# Nanobody swaps against a GNAT family N-acetyltransferase

The target was a GNAT family N-acetyltransferase from Alicyclobacillus.

Target sequence: MSAPVRRYTLADGRLVEIRPARRTPAERRRLWELLQRESPESLYLRFFRCVRAPDERLIDSLLPLPSHASLTLVCLQDGRMVGIGSYQAVDAQTVELAALVADAEQGRGIGSLLLSELMQSAAANGYRRAVVHVLWDNRRSLRLLTKHQFRRQSSAADLWAGEAVLTAPLQTEARGCTRPSGRREPQRPLTGRYAG

Starting nanobody, numbered sequentially along the chain: QVQLVESGGGLVQAGGSLRLSCAASGRTSDIYGMGWFRQAPGKEREFVAAIYLRTGTTYYADSVKGRFTISRDNAKNTVYLQMNSLKPEDTAVYYCAAKTFGIISINPDIYDYWGQGTQVTVSS

The two are predicted to dock like this:
Amino acid sequence: MSAPVRRYTLADGRLVEIRPARRTPAERRRLWELLQRESPESLYLRFFRCVRAPDERLIDSLLPLPSHASLTLVCLQDGRMVGIGSYQAVDAQTVELAALVADAEQGRGIGSLLLSELMQSAAANGYRRAVVHVLWDNRRSLRLLTKHQFRRQSSAADLWAGEAVLTAPLQTEARGCTRPSGRREPQRPLTGRYAG
Amino acid sequence: QVQLVESGGGLVQAGGSLRLSCAASGRTSDIYGMGWFRQAPGKEREFVAAIYLRTGTTYYADSVKGRFTISRDNAKNTVYLQMNSLKPEDTAVYYCAAKTFGIISINPDIYDYWGQGTQVTVSS
């Protein structure tokens, strides 16, 4: 089942749309333009290596064929891609998450929206755990992950590599007021954050 | 730009052990993760195990947990798959795969480089 299109109003009043990535030439161009606008530092934090010029291989790696074992979401503002995030299954119960947000748009909650949507979708597909690998000095991502109940998993090798590995359980059911129709109609707009 | 060569396959009796090696050459500093997949005749290629080269973090398919161990020797640009307690259903061609960008996966489509494969046959 593909994830729905969702619309959010950010705290500054701007509208964004989060939806599944497409495998069209137009989507590939939006992604290429996002990567071209990113600083070398942001690309390094995302890919753990220097990326000087995005190429077809990098684009292909970020837009895999859809499957129940993976999901890629894009965040659009005025038709421009301002963020992309994905999960990939690494075993029968665990997904690994990764995301990139346009430098000019960081700090506006886009990363949190992508993370929440990816975690919700992974849980709906039966995964029980999420994992993120992040460089140790990436304070923004570490703070975001802590807010989403990620906890550091100790590893001496991670520390030697300059990486932190964080994990979180994936919720299978919300304990809200009543048992809502938690899988909303895809056409219903949201106010710019999850009700959860 | 990266080449992967598997070795160590062969014929072994059920309950036995084999150790596969995958040597990487070329621009090996670009490799972030490596893994093993296998394909039996008439079946799809399936995930076996993967390792992140910098941290040593490992993941395993449920069918091999406790029996197989993936490891690395970064000085030799080589990963290994130690396969113990082998069963006839482990019979397959084993492929080494490498990932240069992003996260590893059980999905073979996201891997950038592949070896030619090495046959493992487990007799009853």

Every structure was computed, so the binding outcomes drawn from them were predictions rather than measurements.

## 1. p.Asp30Ile + p.Tyr52Phe

The binder's Asp30, in CDR1, formed a salt bridge with target Arg49. Its Tyr52, in CDR2, hydrogen-bonded to target Glu96 and touched His133. When both swaps went into the binder, predicted affinity fell sharply. No reliable binding pose emerged, and the starting design remained the current lead. Losing either polar interaction could have been responsible.

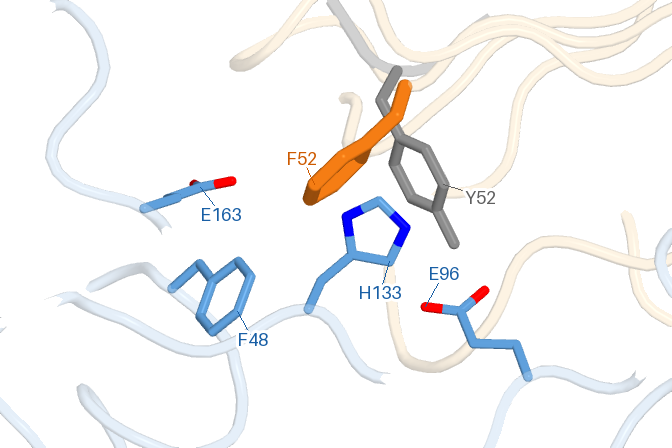
The p.Tyr52Phe swap, with the old side chain gray, the new one orange, and target Phe48, Glu96, His133 and Glu163 blue. Dashes in these pictures mark polar contacts in a single prediction; some don't hold up in repeat predictions, and the text doesn't count them.

## 2. p.Tyr59Asp

Binder Tyr59, in CDR2, rested against target Val90. This mutant was expected to bind far more weakly than the current lead. It could not be placed with confidence, perhaps because a short carboxylate was poor cover for a hydrophobic valine.

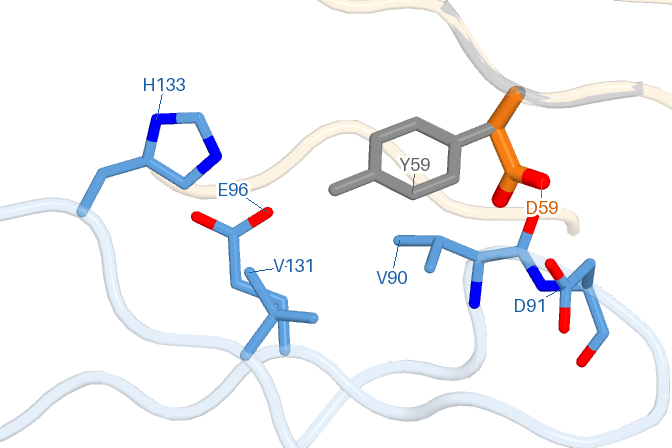
The p.Tyr59Asp mutant laid onto the earlier design's pose, with target Val90, Asp91 and Glu96.

## 3. p.Ile103Trp

Binder Ile103, in CDR3, lay against target strand residues Gln88, Glu96 and Ala98. With p.Ile103Trp, modelled binding came out about equal to the current lead's, and isoleucine stayed. Tryptophan kept those contacts and reached target Arg46 and Ser86, while binder Ile110 left target Pro64. The site apparently accepted extra bulk without rewarding it.

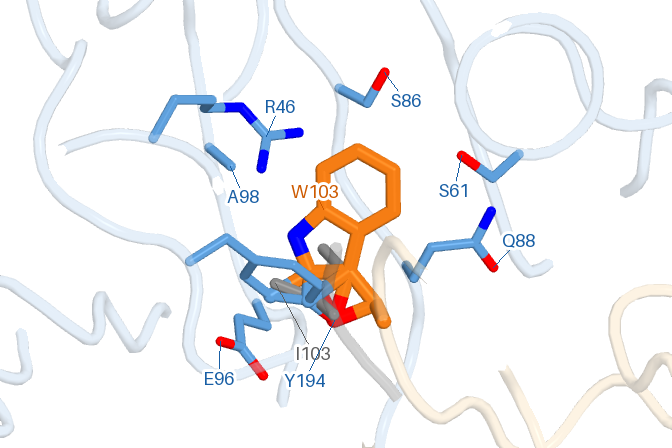
The p.Ile103Trp swap with target Arg46, Ser86, Gln88, Glu96 and Ala98.

## 4. p.Ile106Arg

Binder Ile106, in CDR3, touched target Ala69, Ala89 and Val90, pairing backbones with Ala89. What happened to predicted binding with p.Ile106Arg was a steep drop. No trustworthy pose remained, suggesting that this nonpolar patch did not suit a long, charged side chain.

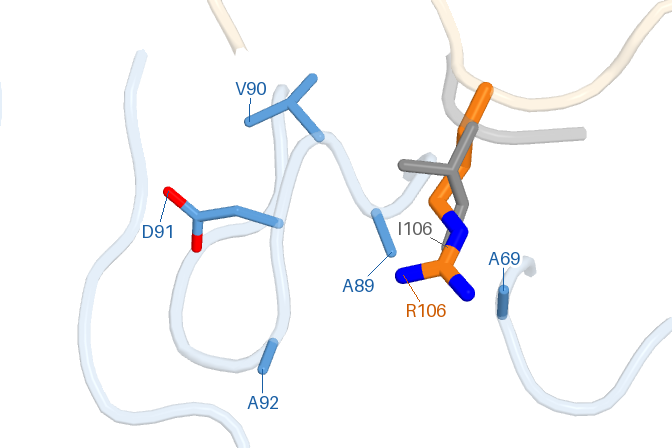
The p.Ile106Arg swap with target Ala69, Ala89 and Val90.

## 5. p.Tyr59Arg

Binder Tyr59, which covered target Val90, became arginine. In the predictions, this mutant greatly underperformed the current lead, and its placement was uncertain. Since both charges had failed here, the uncharged aromatic ring was probably what mattered.

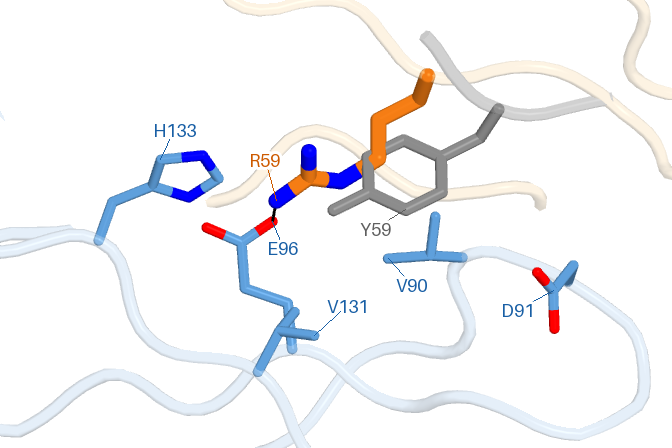
The p.Tyr59Arg swap with target Val90, Glu96 and His133.

## 6. p.Tyr52Arg

Binder Tyr52 contacted target Glu96 and His133. For binding to the target, p.Tyr52Arg was predicted to be beneficial, and the mutant became the current lead. Arginine formed salt bridges with target Glu96 and Glu163 and hydrogen-bonded to His133. Matching this acidic patch seemingly outweighed contacts lost by binder Thr57, Thr100 and Ile104.

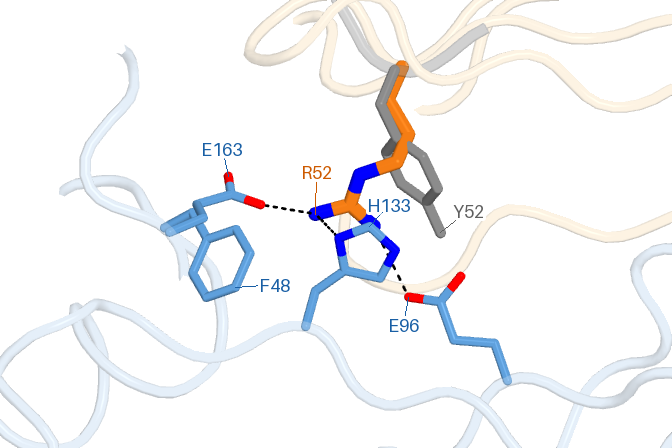
The p.Tyr52Arg swap with target Glu96, His133 and Glu163.

## 7. p.Arg52Met

Binder Arg52 bridged both of those target glutamates. When methionine took its place, computed affinity fell a long way. Met52 still touched target His133 but made no salt bridges or hydrogen bond, suggesting that a long side chain was insufficient here without a polar tip.

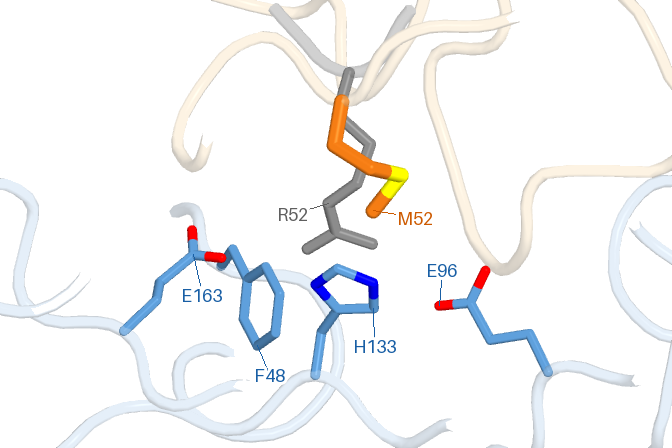
The p.Arg52Met swap with target Glu96, His133 and Glu163.

## 8. p.Phe101Tyr + p.Ile104Leu

In CDR3, binder Phe101 sat among target Phe47, Arg49, Arg57 and Leu58, while binder Ile104 only grazed the target near Val90. The double mutant was expected to bind more tightly than the current lead, and replaced it.

Tyr101 also reached target Ser61, whereas Leu104 remained peripheral. Binder Tyr32 and Tyr59 gained hydrogen bonds to target Glu96, which lost its salt bridge to binder Arg52. Tyrosine's longer reach may have helped, but neither swap was tested alone.

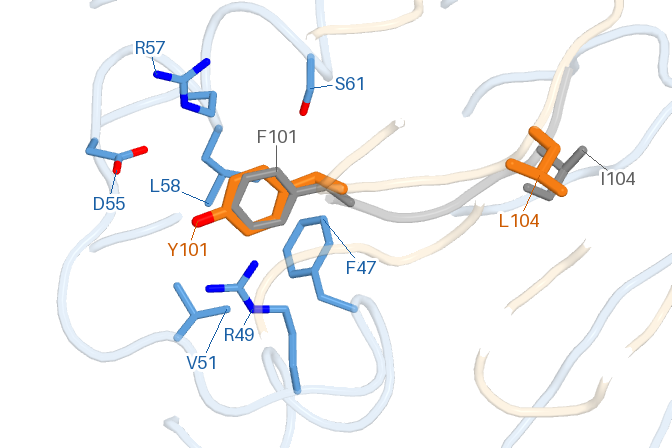
The p.Phe101Tyr + p.Ile104Leu swaps with target Phe47, Arg49, Arg57, Leu58 and Ser61.

## 9. p.Asp30Leu

Binder Asp30 held target Arg49 through a salt bridge and a backbone hydrogen bond. With p.Asp30Leu, predicted binding came out level with the current lead, which was retained. Leucine hardly reached Arg49, so those bonds looked dispensable. This cast suspicion on p.Tyr52Phe in the first mutant, although both the background and the replacement at position 30 differed.

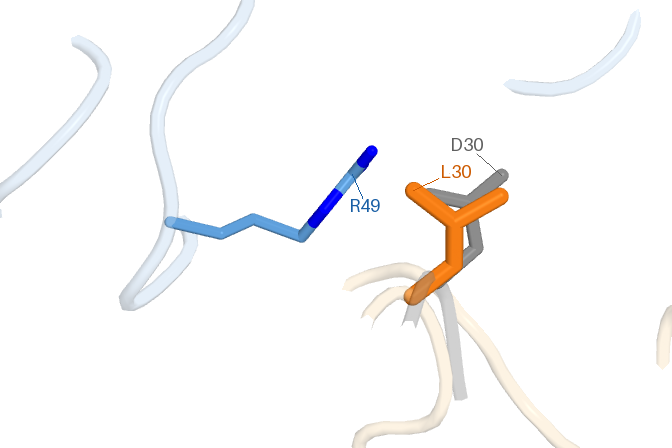
The p.Asp30Leu swap with target Arg49.

## 10. p.Arg54Ser

Binder Arg54, in CDR2, touched target Phe48, hydrogen-bonded to the Ala161 backbone and formed a salt bridge with Glu163. With serine there, modelled binding went down. Ser54 managed only a hydrogen bond to Glu163, probably too little to replace arginine's charge and reach.

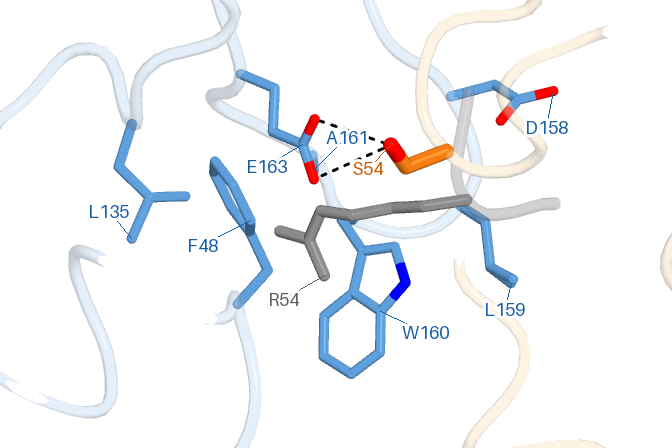
The p.Arg54Ser swap with target Phe48, Ala161 and Glu163.

## 11. p.Ser105Trp

Binder Ser105, in CDR3, hydrogen-bonded to target Gln88 and the Ala89 backbone. The tryptophan mutant's computed standing was far below the current lead's. Trp105 bonded to target Glu96 instead, and neighbouring contacts shifted, as though the ring could not fit where serine had.

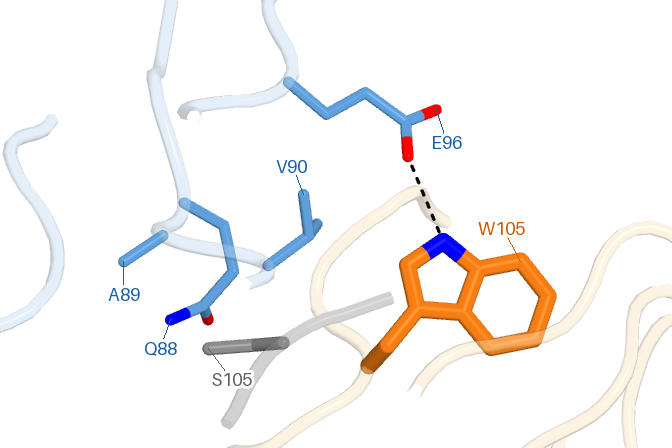
The p.Ser105Trp swap with target Gln88, Ala89 and Glu96.

## 12. p.Ser105Asn

The same binder serine, partner to target Gln88 and Ala89, became asparagine. For predicted binding, this swap was strongly detrimental. Asn105 kept the Gln88 hydrogen bond but lost the one to Ala89, and binder Tyr32 lost its bond to target Glu96. Both replacements shared these losses, suggesting that the site needed serine's small size and well-placed hydroxyl.

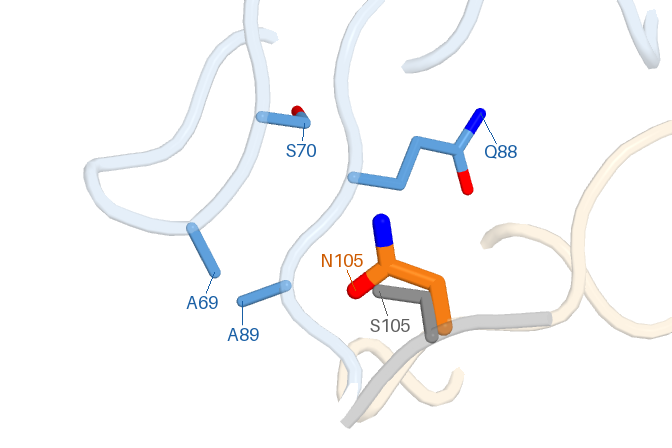
The p.Ser105Asn swap with target Gln88 and Ala89.

## 13. p.Ile110Arg

Binder Ile110, in CDR3, leaned on target Pro64. When p.Ile110Arg went into the binder, predicted affinity rose, making this the current lead. Arginine kept that contact, reached target Gln88 and hydrogen-bonded to the backbones of helix residues Asp60 and Ser61. Its long stem plausibly preserved packing while its tip found carbonyl oxygens. Elsewhere, binder Leu104 gained a backbone hydrogen bond to target Glu96, while binder Arg52 and Tyr59 lost hydrogen bonds.

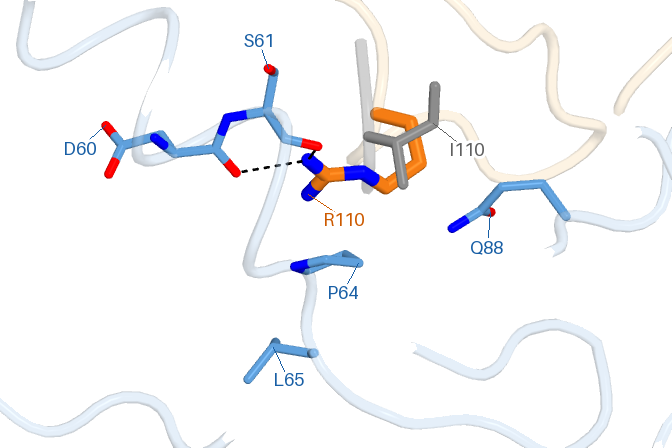
The p.Ile110Arg swap with target Asp60, Ser61, Pro64 and Gln88.

## 14. p.Ile103Val

Binder Ile103 now touched target Tyr87, Gln88, Glu96 and Leu97. The valine mutant was expected to bind much more weakly than the current lead. Valine no longer reached Tyr87 or Leu97, and binder Leu104 lost its backbone hydrogen bond. Given the earlier tolerance of tryptophan, this position seemed to require a minimum size.

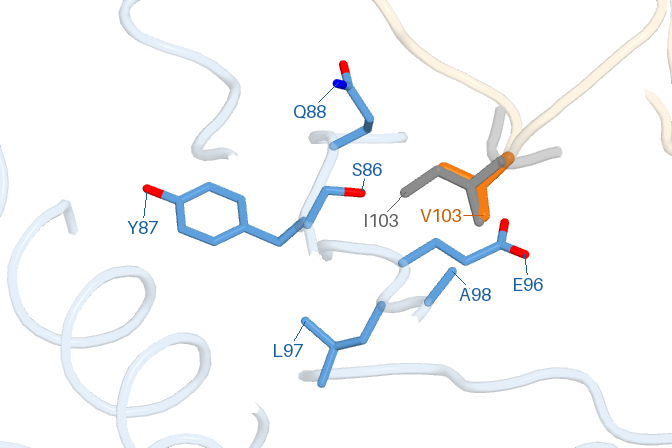
The p.Ile103Val swap with target Tyr87, Gln88, Glu96 and Leu97.

## 15. p.Tyr113Asn

Binder Tyr113, in CDR3, by now only brushed target Arg57. With p.Tyr113Asn, computed binding came out about the same, and the current lead stood. Asparagine made similarly faint contact, so the position probably contributed little.

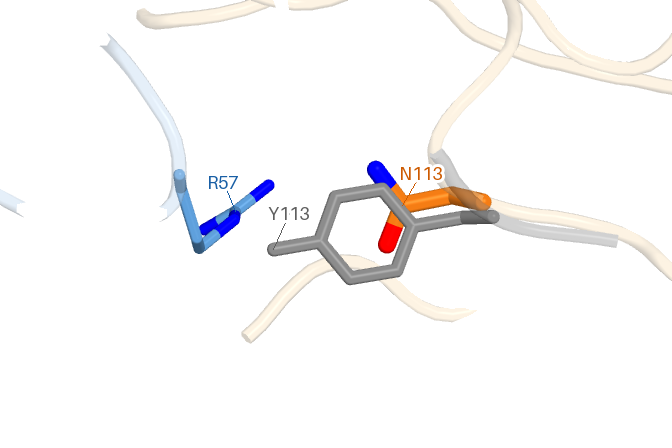
The p.Tyr113Asn swap with target Arg57.

## 16. p.Tyr101Leu

Binder Tyr101 nestled among target Phe47, Arg49, Arg57, Leu58 and Ser61, hydrogen-bonding to Arg49. With leucine there, predicted binding stayed put, and the swap was not kept. Leucine lost Phe47 and the hydrogen bond but retained the other packing, which apparently sufficed without a ring.

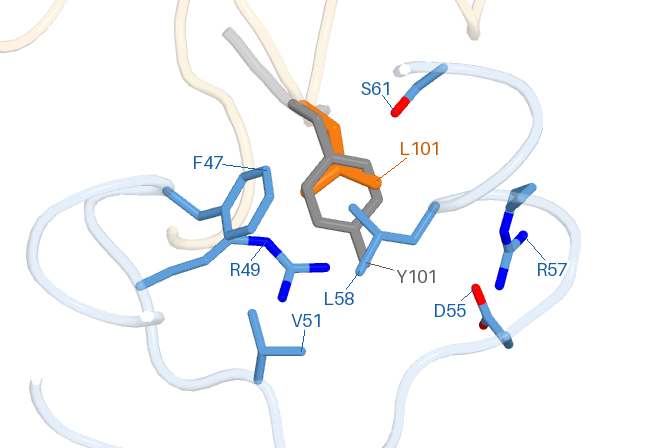
The p.Tyr101Leu swap with target Phe47, Arg49, Arg57, Leu58 and Ser61.

## 17. p.Thr57Val

Binder Thr57, in CDR2, lay against target His133. In modelled binding, the mutant roughly matched the current lead and did not replace it. Valine kept His133 and added target Val165, suggesting that a similar shape served without the hydroxyl.

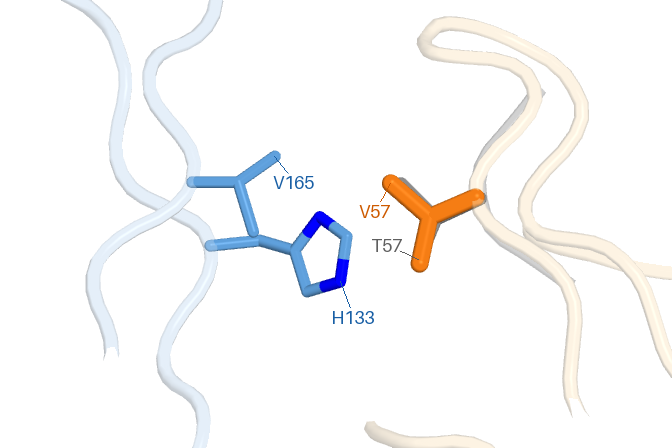
The p.Thr57Val swap with target His133 and Val165.

## 18. p.Gly102Leu

Binder Gly102, in CDR3, scarcely met target Arg46. For binding, p.Gly102Leu was predicted to be severely detrimental. Leucine added no real contact, while binder Tyr101 lost target Phe47 and binder Arg110 shifted from target Pro64 toward Leu63 and Leu65. Leucine's own contacts did not explain the drop; the loop may have needed glycine's backbone freedom.

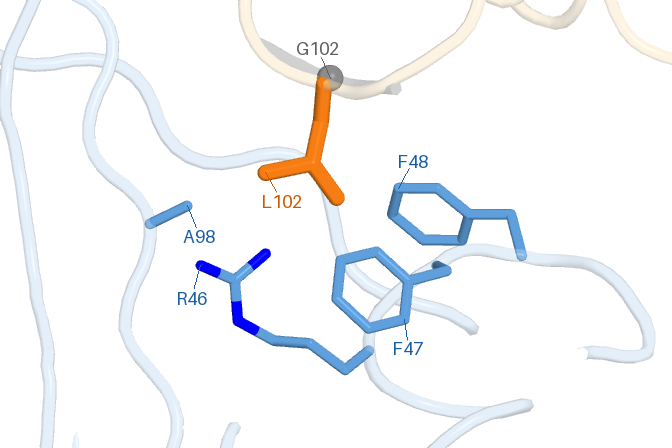
The p.Gly102Leu swap with target Arg46, Phe47, Phe48 and Ala98.

## The final design and the target's preferences

The best design was mutant 13, carrying p.Tyr52Arg + p.Phe101Tyr + p.Ile104Leu + p.Ile110Arg. It was predicted to bind far better than the start, with a confidently modelled interface.

Final sequence: QVQLVESGGGLVQAGGSLRLSCAASGRTSDIYGMGWFRQAPGKEREFVAAIRLRTGTTYYADSVKGRFTISRDNAKNTVYLQMNSLKPEDTAVYYCAAKTYGILSINPDRYDYWGQGTQVTVSS

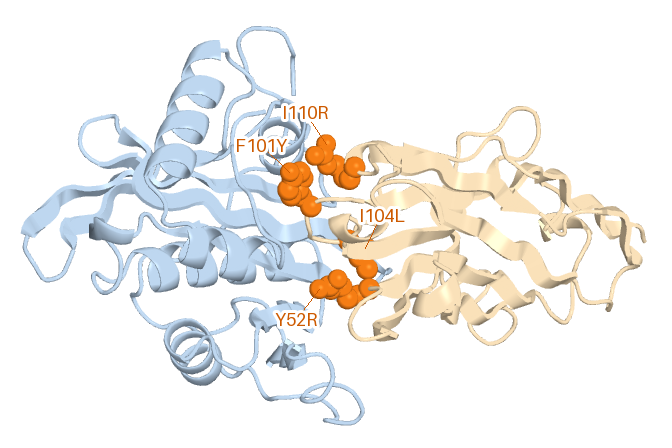
The whole final complex, with the target pale blue, the binder pale orange and side chains differing from the start as orange spheres.

In CDR2, the predictions favored arginines at binder positions 52 and 54, facing target Glu163, and tyrosine at 59, covering target Val90.

In CDR3, they favored substantial packing side chains: tyrosine or leucine at 101, at least isoleucine's bulk at 103, and isoleucine at 106 against target Ala89 and Val90. They also favored glycine at 102, serine at 105 beside target Gln88, and arginine at 110 reaching the target's helix backbone.

Binder positions 30, 57 and 113 tolerated the single swaps tried. The predictions argued against adding charge at 59 or 106, removing it at 52 or 54, shrinking 103, and enlarging 102 or 105.